The target is a putative bacterial exonuclease, or possibly one domain of it, with this sequence: MTVITGHAVAIDFETANEARTSACSIGVAWIENGRVTATEEHLIRPRELRFNSFNSAIHGIRAEDVAGAPEFPEVWAALRERVQGRLILAHNAAFDLSVLRHTLTDYGLDWPACDYLCTVVLARRAWPTLTGHRLNHLADFLGIALDHHRAGSDAEACGRIALAATQEMGLRGFGEIEGTGISLGRIAPGGYSPCKGGKGRGKAPPRRPRVVA

Its binding site spans helices, a strand and loops, and faces a nanobody that starts as: QVQLVESGGGLVQPGGSLRLSCVASGFIFSNDEFDLMGWFRQAPGKEREGLSHILGGSSGSTSYSDSVKGRFTISRDNAKNTVYLQMNSLKPEDTAVYYCARGRSYSSSGYVDVYWGQGTQVTVSS

Predicted complex (target, then binder):
């Protein structure tokens, strides 16, 4: 088994409406050797061009913004080989992985084979005393600039939060995360399993001692 | 089951004020930072427009659209599981059906599981 320390891809979907098949943008942040090395943002024309006012109020994307954009298969074709086999990061990953699975299935496309990690689960382990672990709260806590609700900016923040969390926990990289009691999720053709976190109990690595008075 | 019940609409003169209430049941809004509640409106012949949002959990952070910033205030009363919209300096163009909404399951910007109230009519006229 080959562990690639510091290699991952952070993703962030925006959705047009309540349907898991309604992705209207994807942000991607590539992580290599312990740092974010590139970001991408792709508008997506959903198969059904219906925008819920709640979603548009959150991310600012409207039907006219994506009417001329490619549909998901074309966007995915540009990403899939680079995503395949990488650790996927997403903040509240059950959402983003559900969007990915449902959208791929709707177009009759194969799912990628990847482990994935929810950065909410990771951040709760790294900073258990914080009052909130939403992306903007963590970005503010860590001093990460965030262009509110832009998919590329949010994906980058997700990746940087994950890197900061591994450093806080004293891990050498993402390969040591399962040793902390967190179960990585999995997506693959024909299979999906959720990312699960322990409640900070059991096999968490030793934390640094508190400052000695 | 999730239910949202709006009240407080009615007829008001330009420059007046109204306070809308949304009583939530089927969940406890203050328990989950990934819950988000908001106020929307739909005027005749127009699309539904988002006005304001408030986060669940202990944060309670708020946001406002440019069209209402400075005139409308969203707030919550966790003991009553209720969200409010205080509307001041009302104009005839604020005439609309006002809806409370709840969103569950939130990534940085994604949103699913929208629940809508039935709406309450606000009419601003002389």
């Amino acid at each position: 088994m080959t562990v690639i320390t510091g290699h991952a891809v952070a993703i962030d979907f925006e959705t047009a409406n309540e349907a898991r098949t309604s992705a209207c943008s994807i942000g991607v942040a590539w992580i290599e050797n312990g740092r974010v090395t590139a970001t991408e943002e792709h508008l997506i024309r959903p198969r059904e061009l219906r925008f819920n006012s709640f979603n548009s109020a959150i991310h600012g994307i409207r039907a006219e913004d994506v009417a001329g954009a490619p549909e998901f298969p074309e966007v995915w074709a540009a990403l899939r080989e680079r995503v395949q086999g990488r650790l996927i990061l997403a903040h509240n990953a059950a959402f983003d992985l559900s969007v990915l699975r449902h959208t791929l299935t709707d177009y009759g496309l194969d799912w990628p084979a990847c482990d994935y990690l929810c950065t909410v689960v990771l951040a709760r382990r790294a900073w258990p005393t914080l009052t909130g672990h939403r992306l903007n709260h963590l970005a503010d806590f860590l001093g990460i600039a965030l262009d509110h609700h832009r998919a590329g900016s949010d994906a980058e923040a997700c990746g940087r939060i994950a890197l900061a969390a591994t450093q806080e926990m004293g891990l050498r990289g993402f390969g040591e995360i399962e040793g902390t009691g967190i179960s990585l999720g999995r997506i693959a053709p024909g299979g999906y399993s959720p990312c699960k976190g322990g409640k900070g109990r059991g096999k968490a690595p030793p934390r640094r001692p508190r400052v000695v008075a | 089951q999730v239910q949202l019940v709006e009240s407080g609409g009615g007829l008001v003169q330009p420059g007046g004020s109204l306070r809308l209430s949304c009583v939530a049941s089927g969940f406890i809004f203050s328990n989950d930072e990934f819950d988000l509640m908001g106020w929307f409106r739909q005027a005749p012949g127009k699309e539904r427009e988002g006005l304001s949002h408030i986060l669940g959990g202990s944060s309670g952070s708020t946001s406002y659209s440019d069209s209402v910033k400075g005139r409308f205030t969203i707030s919550r009363d966790n003991a009553k599981n209720t969200v409010y919209l205080q509307m001041n300096s009302l104009k005839p163009e604020d005439t609309a059906v006002y809806y409370c909404a709840r969103g569950r399951s939130y990534s940085s910007s994604g949103y699913v599981d929208v629940y809508w109230g039935q709406g309450t009519q606000v009419t601003v006229s002389s």

On the target, helices supply hydrophobic F54, I58 and F95, the strand carries acidic D12 and E14, and a loop presents R134. All structures and outcomes here are computed, and none rests on measured binding. Each mutant is compared with the incumbent, the best design so far. Residues below are the binder's unless assigned to the target.

S109G/Y111F, in CDR3, ranks better and becomes the incumbent. Glycine gives up a hydrogen bond to target E14, while phenylalanine still lies against target F54. The binder shifts, and S107 gains a hydrogen bond to target D12. Removing the side chain at 109 may help the loop settle.

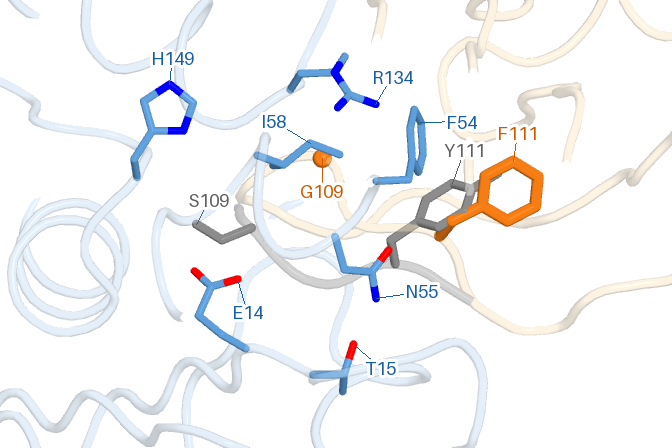
S109G/Y111F near target E14 and F54, with old side chains gray, new ones orange and target residues blue. Each close-up shows one of several predicted models, with close polar atoms joined by dashes; some don't hold up in repeat predictions, and the text doesn't count them.

S107I/D113W, also in CDR3, ranks far worse. Neither hydrophobic replacement can reproduce the old interactions, a hydrogen bond from S107 to target D12 and a salt bridge from D113 to target R20. No reliable pose emerges to show what happens instead.

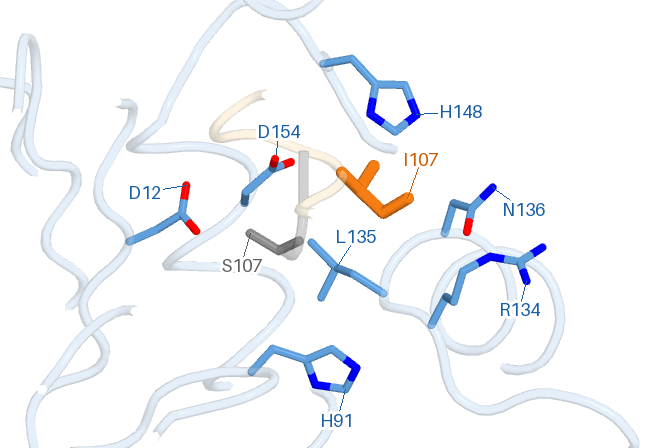
S107I beside target D12, H91 and L135.

S108Y/G109S is predicted to impair binding. Position 108 trades its hydrogen bond to target E14 for packing against target I58, N136 and H148. Although S109 bonds to target D12, the shifted binder loses links to target T15 and R20, which may outweigh the gains.

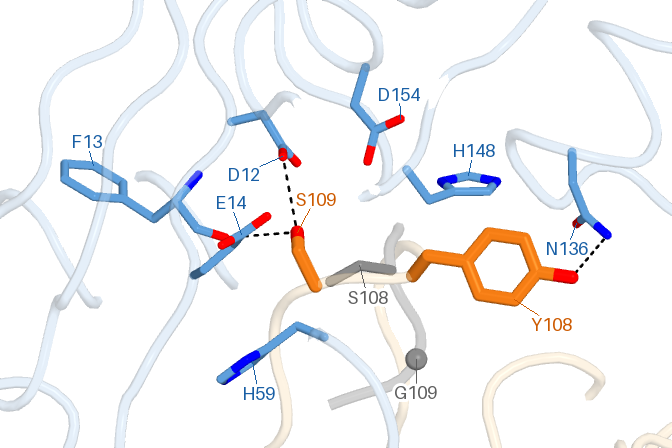
S108Y/G109S among target D12, E14, N136 and H148.

With S107G/G110K, the design ranks worse. Lysine forms salt bridges with target D12 and D96, but glycine surrenders the serine's bond to target D12 and its packing against target H91 and L135. Complementary charge is apparently not enough.

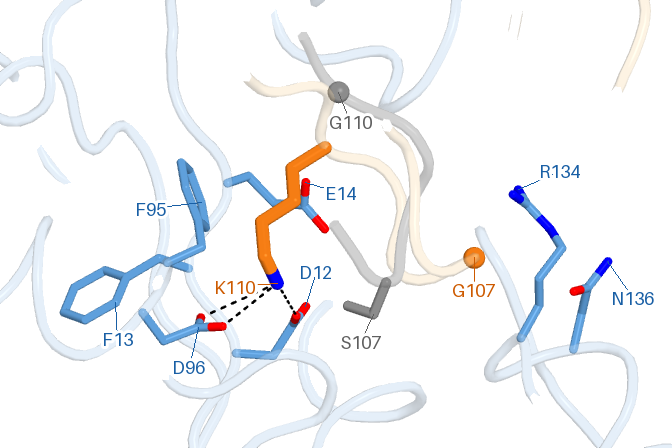
S107G/G110K with target D12, F95 and D96.

The CDR3 mutant S105E/D113Q ranks about level with the incumbent, which stays. Glutamate turns a hydrogen bond with target R134 into a salt bridge, while glutamine drops the bridge to target R20. The two effects may cancel.

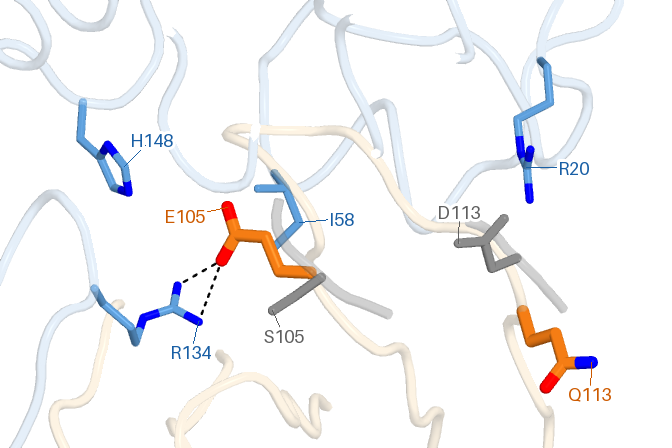
S105E/D113Q alongside target R134 and R20.

F34W/H53R, spanning CDR1 and CDR2, ranks worse. Tryptophan meets the same target residues as phenylalanine (N92, V120 and R134), so its bulk finds no new partner. Position 53 moves from target F54 to target I58, perhaps placing a charge unfavorably against hydrophobic surface.

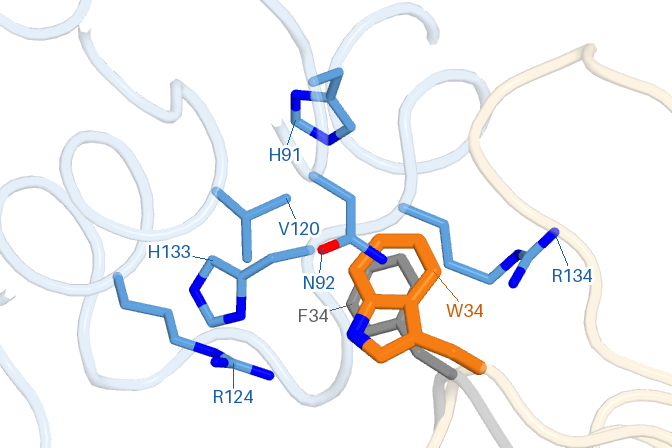
F34W facing target N92, V120 and R134.

Predicted binding is impaired by S108R/G109H. Arginine exchanges a hydrogen bond to target E14 for a salt bridge to target D154, while histidine only grazes the surface. The binder moves and S107 leaves target L135, suggesting that the larger pair fits awkwardly.

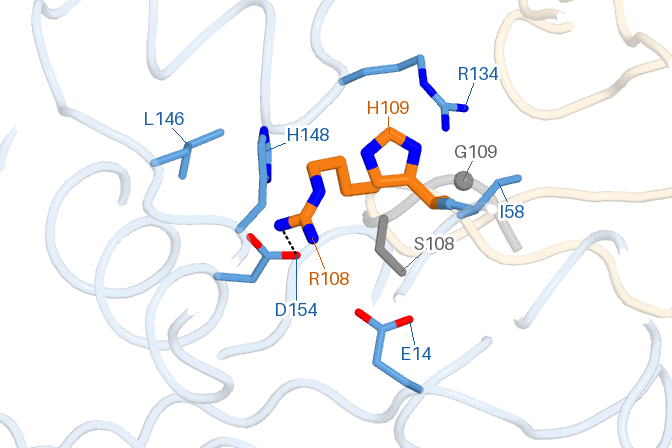
S108R/G109H near target E14, H148 and D154.

S107I/G109R ranks worse. Where glycine made little contact, arginine forms salt bridges with target D12 and D96. Isoleucine, however, loses the serine's hold on target D12, H91 and L135, and S108 releases target E14. These losses plausibly cost more than arginine returns.

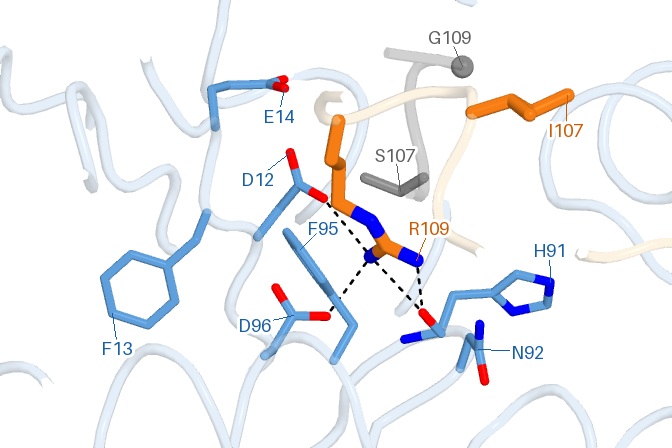
S107I/G109R near target D12 and D96, with the old binder laid onto the new pose.

The CDR1 mutant E33D/F34Y ranks far worse. E33 had bridged to target R124 and bonded to the backbone of target H133, with F34 packed nearby. A shorter acid may not reach, and an added hydroxyl may not fit, but the new complex is too uncertain to tell.

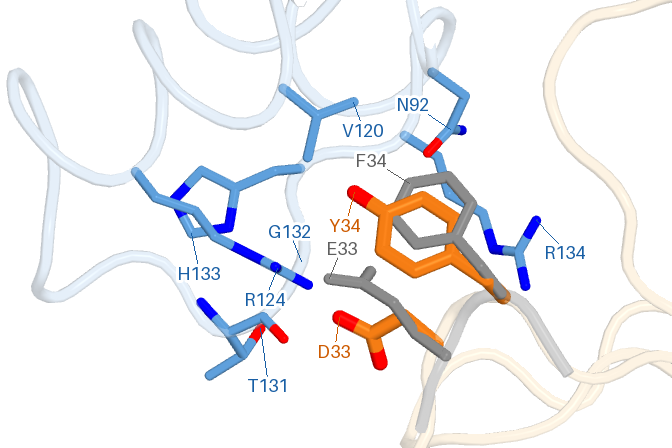
E33D/F34Y beside target V120, R124, H133 and R134.

L55E/F111L ranks far better and is carried forward. In CDR2, glutamate keeps leucine's packing against target R134 while adding a salt bridge to it and hydrogen bonds to target N136 and H137. An acid seems well matched to this basic, polar patch. L111 meets target N55 as well as F54 in a shifted pose, so either edit may contribute.

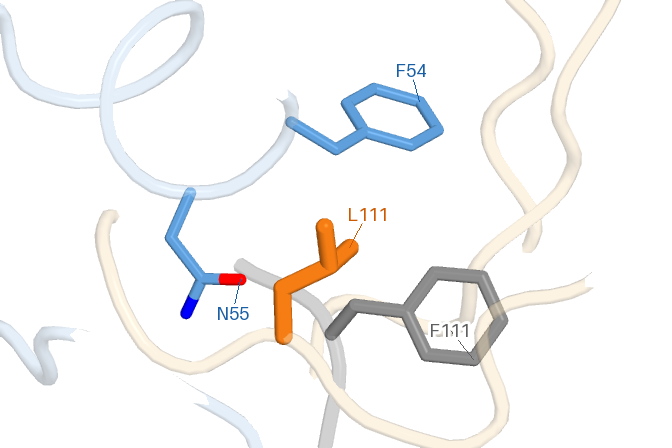
F111L against target F54 and N55.

L36I/G109S is predicted to impair binding. In CDR1, isoleucine adds target F54 and R134 to the existing contact with target I58. Serine bonds to target D12 but loses the backbone pairing that glycine now makes with target T15, a close approach that may favor glycine.

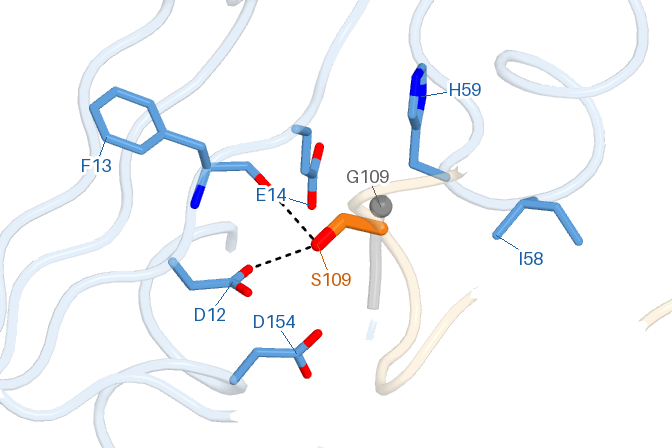
G109S next to target D12, F13 and E14.

S105K/S108T ranks far worse. Lysine replaces a lightly engaged serine and puts positive charge near target R134, probably causing repulsion. Threonine retains the hydrogen bond to target D154 but loses those to target D12 and E14.

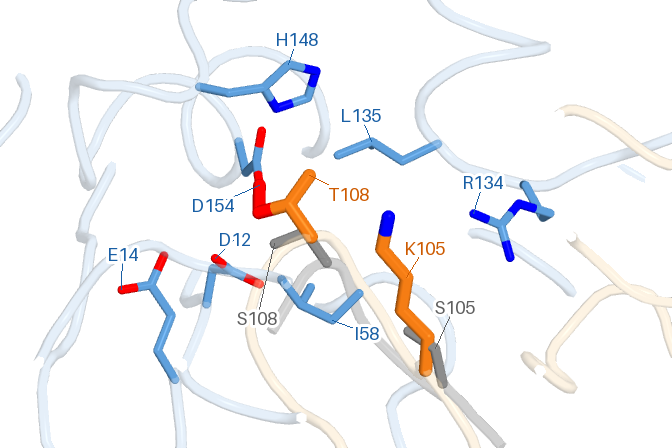
S105K/S108T with target R134, D12, E14 and D154.

D35A/L36I/S108Y is predicted to improve binding and becomes the incumbent. A35 makes a backbone hydrogen bond to target R134, where aspartate had no stable partner, and I36 rests against target F54 and R134. Tyrosine abandons the target's acids for its I58 and R134, while S107 regains target D12. L36I and S108Y each ranked worse alongside G109S, which casts suspicion on that serine, although the backgrounds differ.

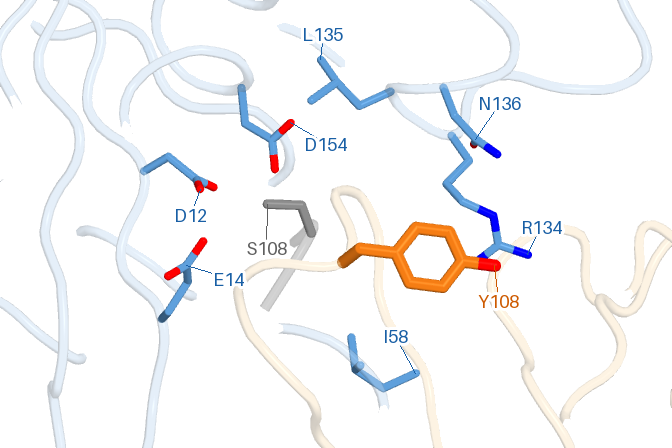
S108Y among target D12, I58, R134 and D154.

G109S/L111F ranks worse. Phenylalanine touches the same target residues as leucine, whereas serine again sacrifices the backbone bond to target T15, this time for bonds to target D12 and D154. That exchange seems the likelier cause.

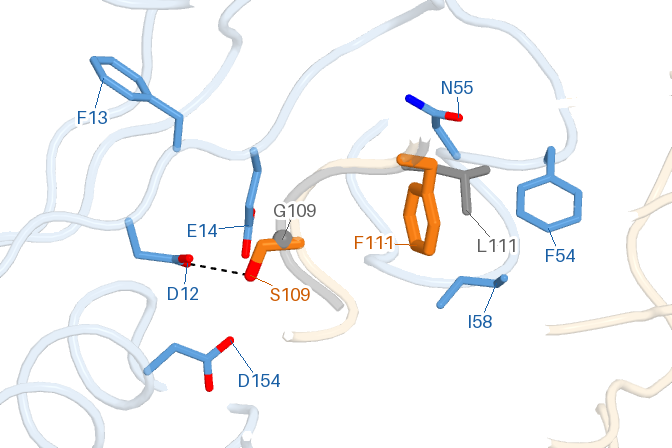
G109S/L111F near target D12, F54, N55 and D154.

With I36V/H53R, the design ranks far worse. Valine shortens a side chain lying against target F54 and R134, and arginine brings length and charge where histidine only brushed target A57 and I58. The mutant cannot be placed confidently, so neither explanation is secure.

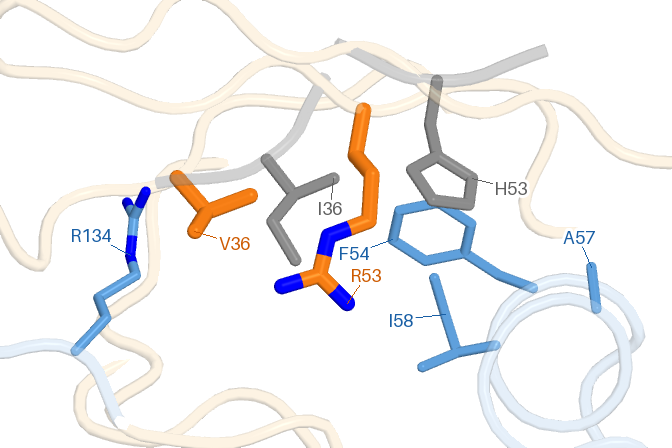
I36V/H53R facing target F54, A57, I58 and R134.

G38D/R102Y/Y106L is predicted to impair binding severely. In CDR1, aspartate presses against target F54, probably a poor setting for a charge. In CDR3, position 102 stays peripheral, while L106 loses tyrosine's packing against target V120 and its backbone bond to target L135.

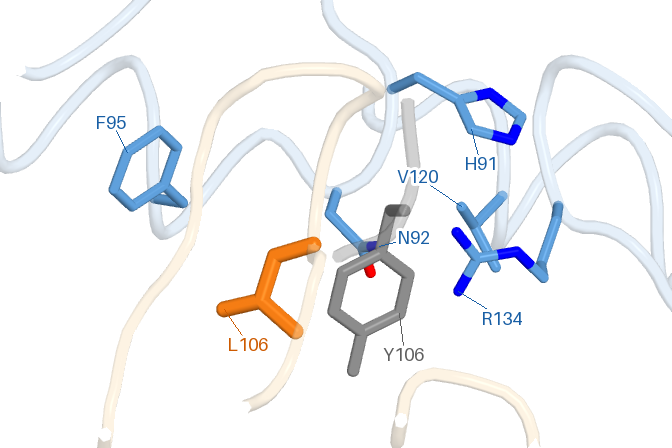
Y106L beside target N92, F95 and V120.

G38P/S59K/G109L ranks far worse. The incumbent bonds to target H137 through S59 in CDR2, and to target T15 through G109. Lysine could disrupt the former bond, and replacing both glycines could strain the backbone, but without a dependable pose this is conjecture.

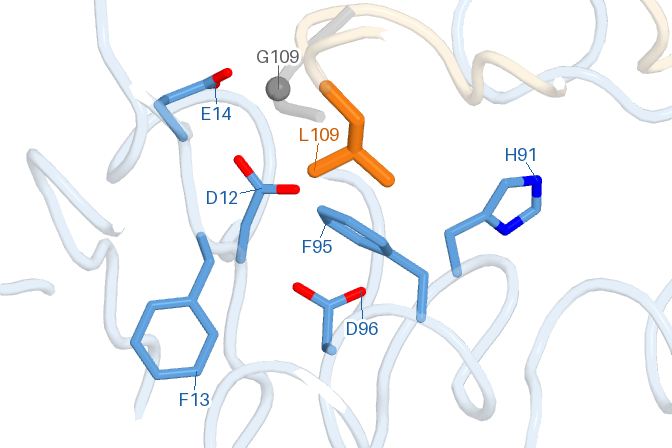
G109L near target D12, F13 and E14.

I36V/L111F/V112Y ranks far worse. Valine at 36 largely withdraws from target F54 and R134, F111 keeps leucine's partners, and tyrosine at 112 in CDR3 loses contact with target F95. Weaker hydrophobic packing is a plausible reason.

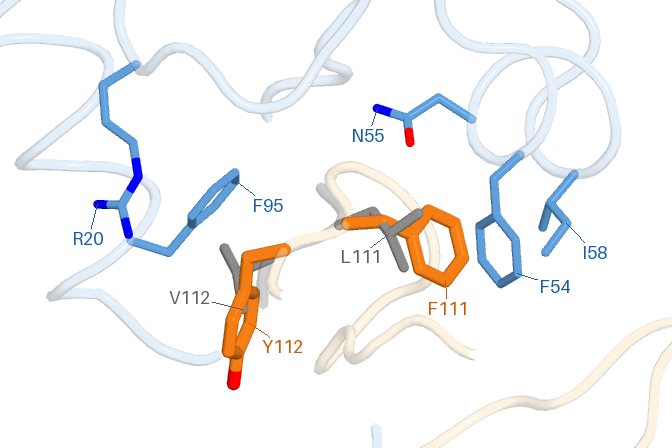
L111F/V112Y with target F54, I58 and F95.

The best design overall carries D35A/L36I/L55E/S108Y/S109G/Y111L and ranks far better than the start. Its interface is confidently predicted, and its sequence is: QVQLVESGGGLVQPGGSLRLSCVASGFIFSNDEFAIMGWFRQAPGKEREGLSHIEGGSSGSTSYSDSVKGRFTISRDNAKNTVYLQMNSLKPEDTAVYYCARGRSYSYGGLVDVYWGQGTQVTVSS

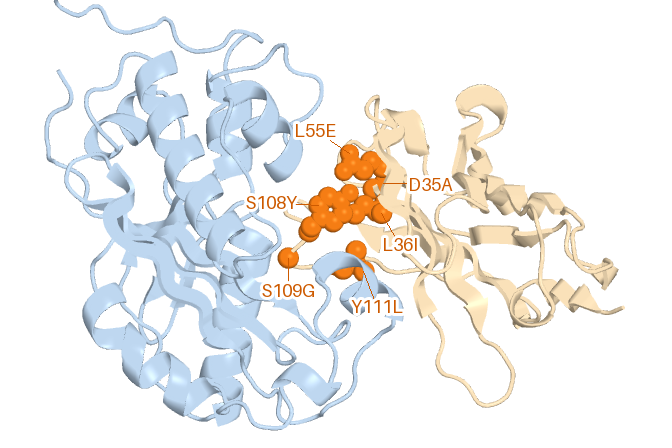
The final complex, with the target pale blue, the binder pale orange and side chains that differ from the start as orange spheres.

The predictions favor a binder that surrounds target R134 with acids, packing and backbone hydrogen bonds. E55 pairs with it directly, E33 bridges to target R124, and F34 and A35 engage the same loop. Hydrophobic I36, Y108 and L111 cover the target's F54 and I58 patch, helped by framework F40 and W116, while compact V112 meets target F95. In CDR3, the preferred arrangement also has aromatic Y106 against target N92 and V120, small polar S107 bonded to target D12, and G109 paired with the backbone of target T15.

Because every mutant combines edits, preferences at single positions remain inferences. With that limit, the predictions argue against positive charge at 53 or 105, replacing glycine at 38 or 109, removing the hydroxyl at 107, and shortening the side chains at 33 or 36. They also give no support to adding basic residues for the target's acids at the expense of the loop's existing fit.